# A minibinder against an ABM domain-containing protein

The surface covered by this binder is formed mainly by two helical stretches of its target, an ABM domain-containing protein from a Chloroflexota bacterium. Methionine, valine, tyrosine and leucine side chains make a hydrophobic patch, bordered by charged and polar residues. Every structure and every effect on binding described here is computed, and none comes from a laboratory measurement.

Target sequence: MSKPIIFISHQKIKDGKLDGYVQYYQQVAEMTEANKPGTVAHLAYANEDGTEMSIVHVFPDAESMEKHMRGVDELAKKAFEFMEIVSFEIYGKPSDTVLNQMMQIVGSGVSLSIKPQPIGGYIRFKPG

Starting binder, 87 residues: SLTLQEQANELFERLIENGDEEALKKLVDLLRDAIEEGKEAGDEDAYDDAADVVMNIMVGAKMEVLKDDPEKKRLAKKLLKELKKLQ

Predicted structure:
């Protein structure tokens, strides 16, 4: 049975870097949409004054998340020109490999909140 | 020895920063060969690794197209045209 995962990266945008980061994000999102067909959602939102960004990812299972994360570590490191990661939120259980990869990219000092145990719910891929 | 991503990064920098148009052909050949080798061997991990490197290089090239340097933009557009054939 599918065990969906929601992954949210909360970021602080470096001074003067908003426009560059928006452009960079748009290129990354376009290429990951083409290359990572298992990724259900990849959505970015900024706060009103453009100092913070959150990127929401939805995966149908841990394998889909692992395939998404496997090839994008180089892109994530380049994103550090524009932003700092403040925290991660994870709902569901990624593989240990993915968790370790994420923490290696960001280093120490990033807070993590994980709620790995599914209780219930649904995803509606074709709302009607 | 250098990984595929490291080799591709070096050729990309030669192309974009130094205007070395020989690097364009070398970069496209490197990535095409890696893609085809993964396909022919039936090696899904090798194919996925090569495809991820192509994706990463294309993001870099797309960022160069957005910048104000006409020569880098021209070279990046040439590279993108060739790499789209590999997808």
């Amino acid at each position: 049975m599918s065990k969906p995962i929601i992954f949210i990266s909360h970021q602080k945008i470096k001074d003067g870097k908003l426009d560059g980061y928006v452009q960079y994000y748009q290129q990354v999102a376009e290429m990951t949409e083409a290359n990572k067909p298992g990724t259900v959602a990849h959505l970015a939102y900024a706060n009103e004054d453009g100092t913070e960004m959150s990127i929401v990812h939805v995966f149908p299972d841990a394998e889909s998340m692992e395939k998404h994360m496997r090839g994008v570590d180089e892109l994530a490191k380049k994103a550090f020109e524009f932003m700092e990661i403040v925290s991660f939120e994870i709902y569901g259980k990624p593989s240990d490999t993915v968790l370790n990869q994420m923490m290696q990219i960001v280093g120490s000092g990033v807070s993590l909140s994980i709620k790995p145990q599914p209780i219930g719910g649904y995803i509606r891929f074709k709302p009607g | 020895s250098l990984t595929l991503q490291e080799q591709a990064n070096e050729l990309f920098e030669r192309l974009i920063e130094n205007g070395d148009e020989e690097a364009l052909k070398k970069l496209v050949d490197l990535l095409r060969d890696a893609i085809e080798e993964g396909k022919e061997a039936g090696d899904e991990d090798a194919y996925d690794d090569a495809a991820d490197v192509v994706m990463n290089i294309m993001v870099g090239a797309k960022m160069e197209v957005l910048k104000d340097d006409p020569e880098k933009k021209r070279l990046a557009k040439k590279l993108l045209k060739e790499l789209k054939k590999l997808q």

At the start, binder helix 3 lays M55, M58, V59 and M63 across the patch around target Y24, V28, M31 and L75. Earlier in that helix, binder D45 and D49 form salt bridges with target R70, and binder D52 pairs with target K36. Helix 1 reaches target E74.

All mutations are in the binder. Each mutant is made from, and compared with, the parent sequence, meaning the best design so far.

## The charged rim and the hydrophobic patch

With D45→N, binding is expected to decrease relative to the parent sequence. The aspartate forms a salt bridge with target R70, whereas the asparagine only rests against it. Since the two side chains are almost the same shape, the missing charge is the likely cause. Binder N9 also loses its hydrogen bond to target E74. D45 stays.

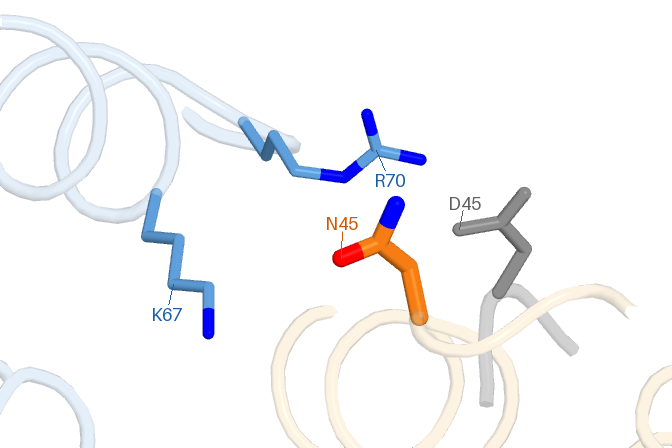
D45→N beside target K67 and R70, with the old side chain in gray, the new one in orange and target residues in blue. Each close-up shows one of several predicted models, with close polar atoms joined by dashes; the description keeps to bonds found in a majority of the models.

Predicted binding by the V59→I + L66→K mutant resembles that of the parent sequence. Isoleucine keeps valine's contacts with target Y24, V28, M31 and L75, though not Q27. Lysine only grazes target Q23 and Q27, where leucine lies snugly, and binder D52 gains a salt bridge to target R70. These small changes may offset each other, and neither mutation is adopted.

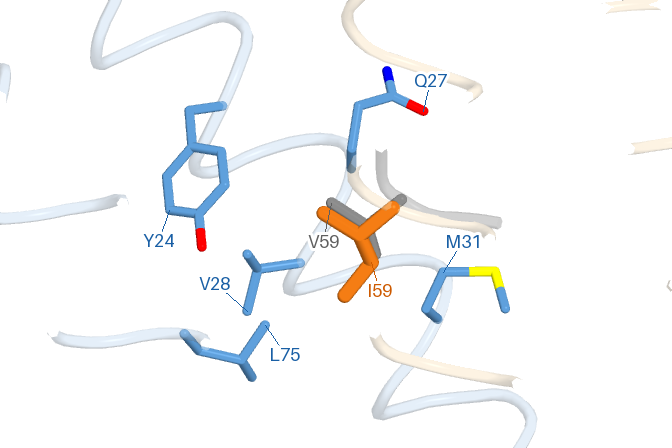
V59→I among target Y24, Q27, V28, M31 and L75.

The predicted consequence of A51→L + V59→M is weakened binding. Methionine reaches the same target residues as valine, while leucine finds no stable partner in place of alanine's light touch on target N35. Nearby contacts lapse, including binder M55 with target T32 and binder N56 with target L75. Added bulk may unseat the helix, although either mutation could be responsible. Both are dropped.

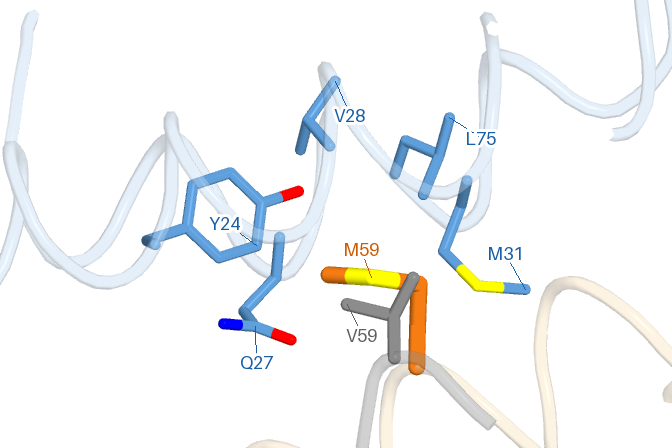
V59→M among target Y24, Q27, V28, M31 and L75.

## Helix 1 and the length of helix 3

The binder is altered by Q5→Y + Q87→M, and its modelled grip on the target tightens. Tyrosine lies against target E74 as glutamine does, perhaps offering a broader surface. Methionine gives up the hydrogen bond from position 87 to target N35, and binder N9 loses its bond to target E74. The contacts do not clearly explain the gain, and neither mutation can be credited alone. This mutant becomes the parent sequence.

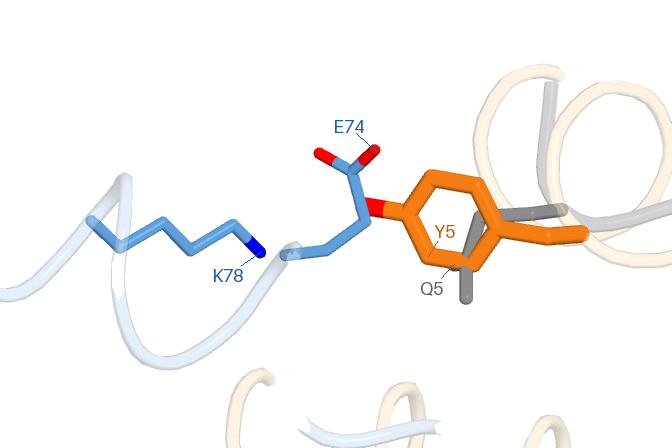
Q5→Y near target E74 and K78.

Once E44→D + V59→I + P70→E is introduced, binding is expected to fall far below that of the parent sequence. Aspartate, shorter than glutamate, loses the salt bridge to target K67. Isoleucine here loses touch with target L75, and binder position 70 has no lasting contact either way. Hydrogen bonds from binder D52 to target N35 and from binder N56 to the target G71 backbone also disappear. The earlier tolerance of I59 suggests that the other mutations, or the combination, are at fault. None is kept.

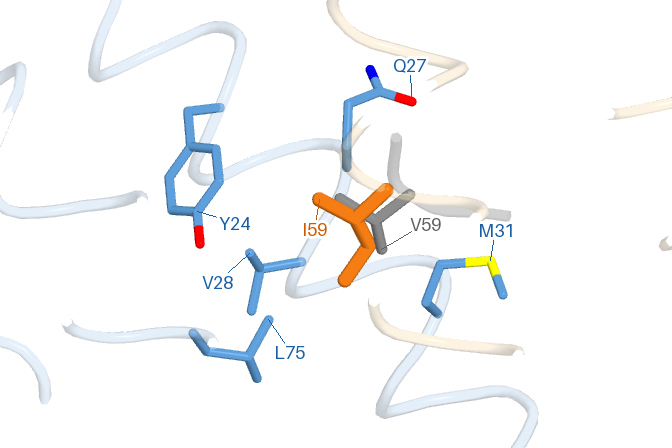
V59→I with target Y24, Q27, V28, M31 and L75 around it.

Computed binding by Y5→F + D49→K + L66→S trails that of the parent sequence by a wide margin. The mutant cannot be placed reliably on the target, so its contacts are unknown. Chemically, it removes a hydroxyl near target E74, puts a positive charge where an acid pairs with target R70, and shrinks the side chain covering target Q23 and Q27. Repulsion and lost packing are plausible causes, and the parent sequence stands.

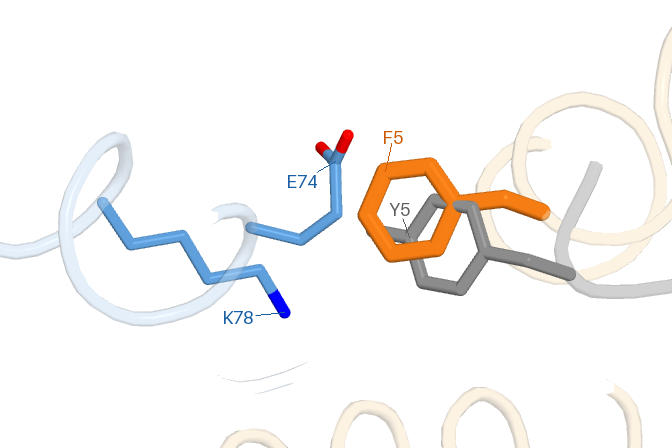
Y5→F near target E74 and K78.

For D49→Y + D52→R + K62→V, the predicted consequence is greatly weakened binding. Again, no dependable bound arrangement emerges. In the parent sequence, D49 pairs with target R70, D52 with target K36 and R70, and K62 with target E30. Removing these salt bridges while pointing an arginine at positive residues probably spoils the charge match, though the individual costs cannot be separated. The mutant is discarded.

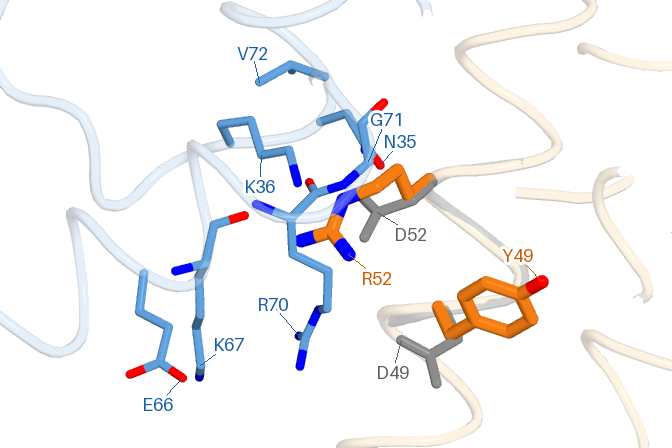
D52→R and D49→Y laid onto the earlier design's pose, near target N35, K36, K67, R70 and G71.

The mutation N56→E loosens the binder's predicted grip. Asparagine hydrogen-bonds to the backbone of target G71 and touches target L75. Glutamate keeps the L75 contact but loses the bond and lies against target E74. An amide can donate a hydrogen bond and a carboxylate cannot, which, along with the neighboring negative charge, may explain the result. N56 is retained.

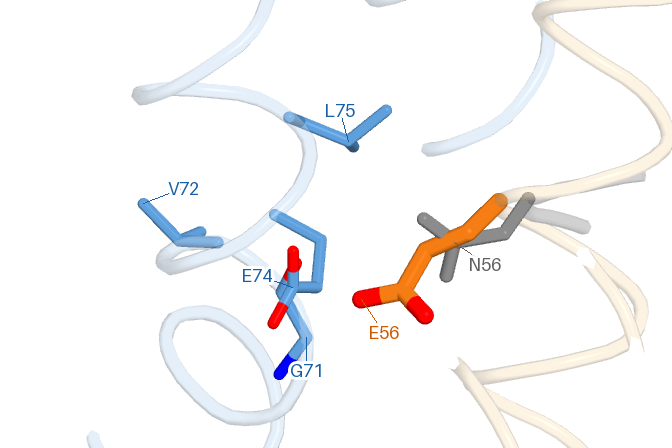
N56→E beside target G71, V72, E74 and L75.

With Y5→Q + D49→N + L66→K, binding is expected to decrease sharply relative to the parent sequence. Glutamine still meets target E74, but asparagine loses the salt bridge to target R70 without replacing it, and lysine only brushes target Q23 and Q27. Losses at separate points along helix 3 may add up, and none of these mutations is carried forward.

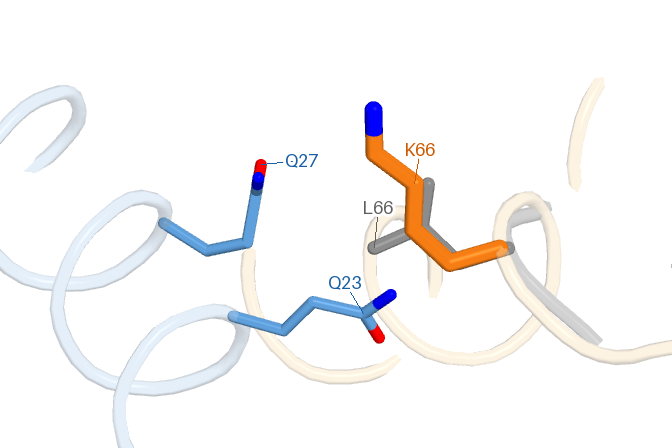
L66→K beside target Q23 and Q27.

Predicted binding by E44→Y trails that of the parent sequence. Glutamate forms a salt bridge with target K67, while tyrosine makes no lasting contact. Aspartate also fails to hold that lysine in the earlier mutant, so the pairing seems to need both charge and reach. E44 stays.

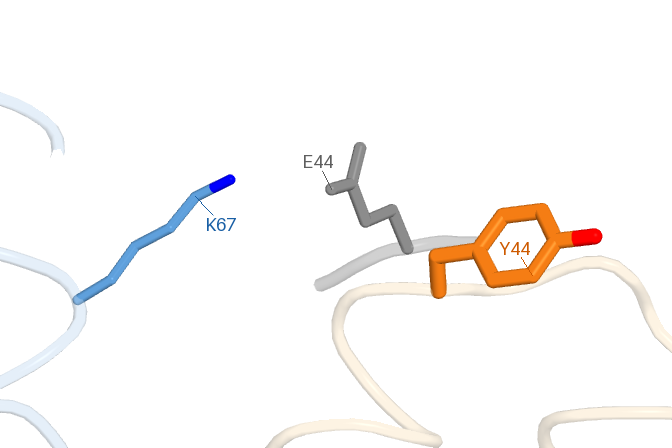
E44→Y beside target K67.

The computed consequence of A51→Y + M63→F is much weaker binding. In the parent sequence, alanine sits just within reach of target N35 and methionine lies on target Y24 and Q27. The mutant has no trustworthy placement to compare with this. Rigid aromatic rings may crowd either site, and both mutations are set aside.

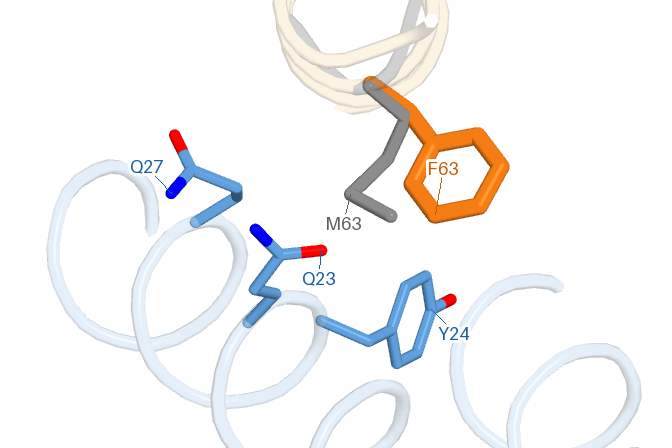
M63→F laid onto the earlier design's pose, with target Q23, Y24 and Q27.

## The middle of helix 3 and the target loops

The binder is altered by D52→N, which tightens its predicted grip. Aspartate forms salt bridges with target K36 and R70. Asparagine instead hydrogen-bonds to K36 and to the R70 backbone, while keeping the bond to target N35 and the contact with target G71. The site appears to suit an amide, which can both donate and accept hydrogen bonds. Elsewhere, binder M55 gains contact with target L75, and binder D45 trades its salt bridge with target R70 for simple contact. This mutant becomes the parent sequence.

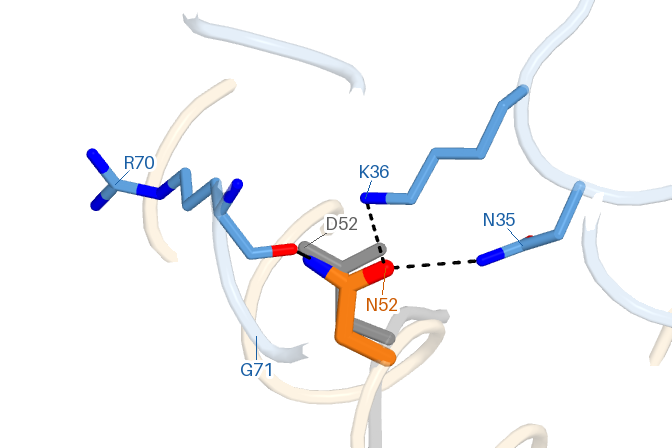
D52→N among target N35, K36, R70 and G71.

With G60→A, binding is expected to stay level with the parent sequence. Glycine has no stable contact, and the added methyl group only skims target K78. Alanine generally favors helices, but no benefit is apparent here, so G60 remains.

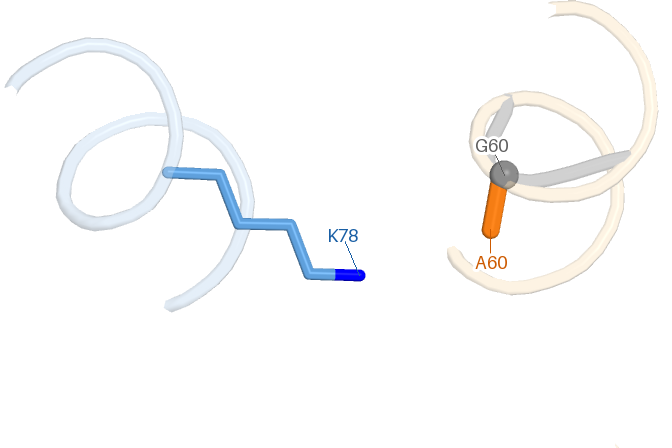
G60→A near target K78.

Modelled binding by A51→E falls far behind that of the parent sequence. Alanine's faint contact with target N35 goes, glutamate finds no steady partner, and binder N52 loses its hydrogen bond to N35. These modest changes do not fully account for so large a drop. Still, mutants with leucine, tyrosine or glutamate here all fare worse, which suggests a need for a small side chain. A51 is kept.

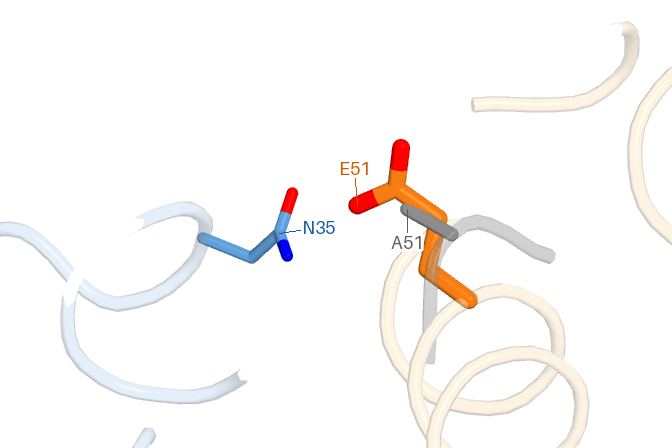
A51→E beside target N35.

The predicted consequence of N52→L + L66→F is severely weakened binding. Leucine still touches target G71, but its side chain cannot make asparagine's hydrogen bonds to target N35, K36 and the R70 backbone. Phenylalanine keeps contact with target Q23 and loses Q27. Binder N56 also loses its backbone bond to target G71, and binder M55 and V59 part from target L75. Loss of the polar network is a likely cause, though F66 may contribute. The parent sequence is unchanged.

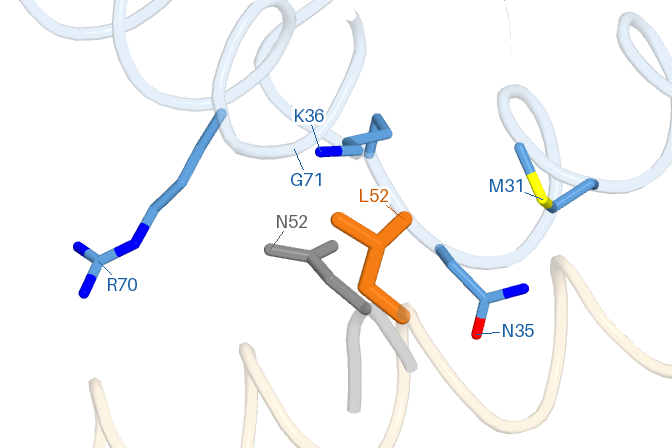
N52→L among target M31, N35, K36, R70 and G71.

## The surface around target R70 and E74

The binder is altered by N9→W + D49→Y + M87→A, and its computed grip tightens. Tryptophan lies against target K78, which asparagine scarcely reaches. Tyrosine exchanges the salt bridge with target R70 for contact with target G71 and a hydrogen bond to target E74. Position 87 remains marginal beside target N35.

Other contacts rearrange as well. Binder T3 now hydrogen-bonds to target E74, and binder Y5 to its backbone, while binder N52 lets go of target N35 and G71. Closer engagement around target E74 and K78 plausibly explains the gain, although no single mutation is isolated. D49→Y also appears in a much poorer mutant, alongside R52 and V62, so a poor combination need not condemn each member. All three mutations enter the parent sequence.

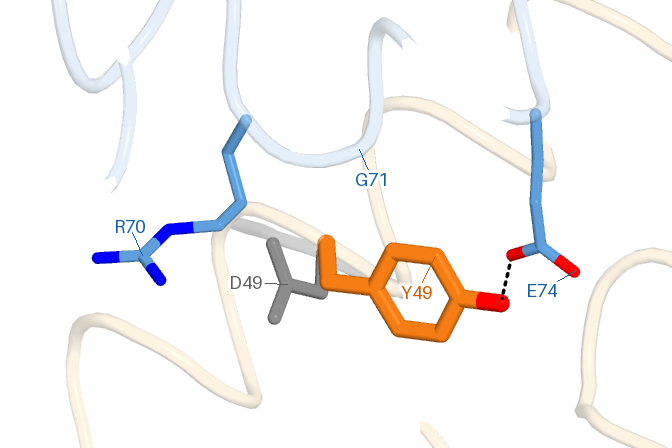
D49→Y with the old binder laid onto the new pose, beside target R70, G71 and E74.

Once N52→D is introduced, binding is expected to drop steeply relative to the parent sequence. In this parent, asparagine hydrogen-bonds to target K36 and to the backbone of target K67, H68 and R70. Aspartate makes salt bridges with K36 and R70 but loses the backbone bonds, and binder Y49 loses contact with target G71. Backbone carbonyls need a donor, which probably explains why the neutral amide is preferred even between positive side chains. N52 stays.

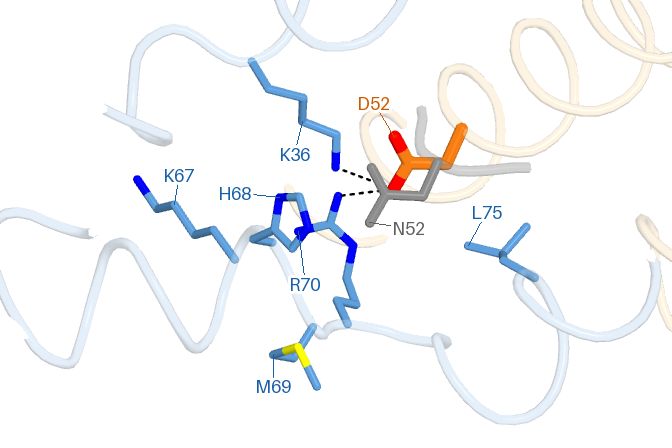
N52→D among target K36, K67, H68, M69, R70 and L75.

Predicted binding by T3→E + D48→E + N52→D trails far behind that of the parent sequence. Glutamate at position 3 loses threonine's hydrogen bond to target E74, and the salt bridge from position 48 moves from target K67 to R70. Aspartate at 52 pairs with target K36 but again lacks the backbone bonds. Binder Y5 also loses its bond to the target E74 backbone. N52→D is costly enough alone that the effects of the other mutations remain uncertain, and none is adopted.

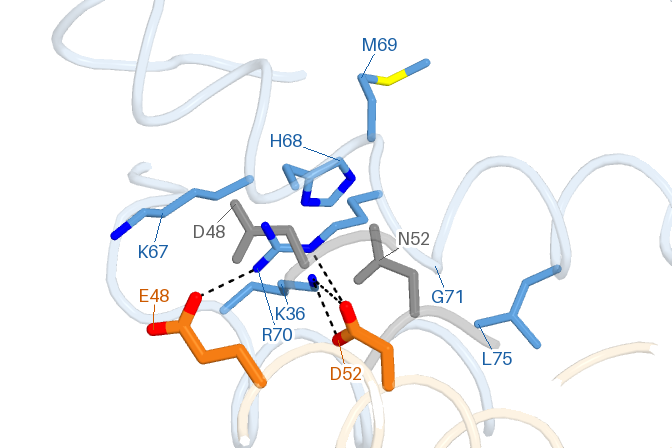
N52→D and D48→E near target K36, K67, H68, R70, G71 and L75.

## The whole interface

The best design overall carries Q5→Y + N9→W + D49→Y + D52→N + Q87→A relative to the start. It is predicted to bind far better than the starting binder, and its interface is modelled with confidence.

Final sequence: SLTLYEQAWELFERLIENGDEEALKKLVDLLRDAIEEGKEAGDEDAYDYAANVVMNIMVGAKMEVLKDDPEKKRLAKKLLKELKKLA

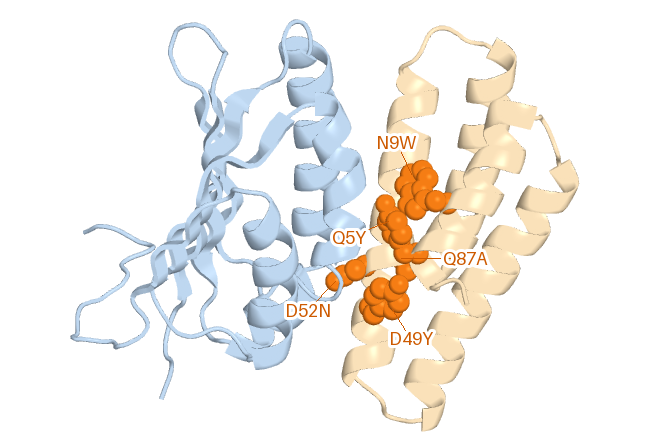
The final complex, with the target in pale blue, the binder in pale orange and side chains that differ from the start as orange spheres.

The predictions favor a helix that covers the hydrophobic patch around target Y24, V28 and M31 with binder M55, M58, V59 and M63, with isoleucine tolerated at 59 in one combination. Beside the patch, binder L66 covers target Q23 and Q27, and binder K62 pairs with target E30. At the other end, acids at binder positions 44, 45 and 48 meet target K67 and R70, with single mutations supporting E44 and D45.

Between these regions, the predictions favor amides that bond to the target backbone, at binder position 56 and most clearly at 52. Around target E74 and K78, they favor binder Y5, W9 and Y49 as an aromatic group, accompanied by a hydrogen bond from binder T3. They disfavor acids at binder positions 51, 52 and 56. Less certainly, because the evidence comes from combined mutations, they also argue against bulk at 51, leucine at 52, and positive charges at 49 or 52 facing target K36 and R70.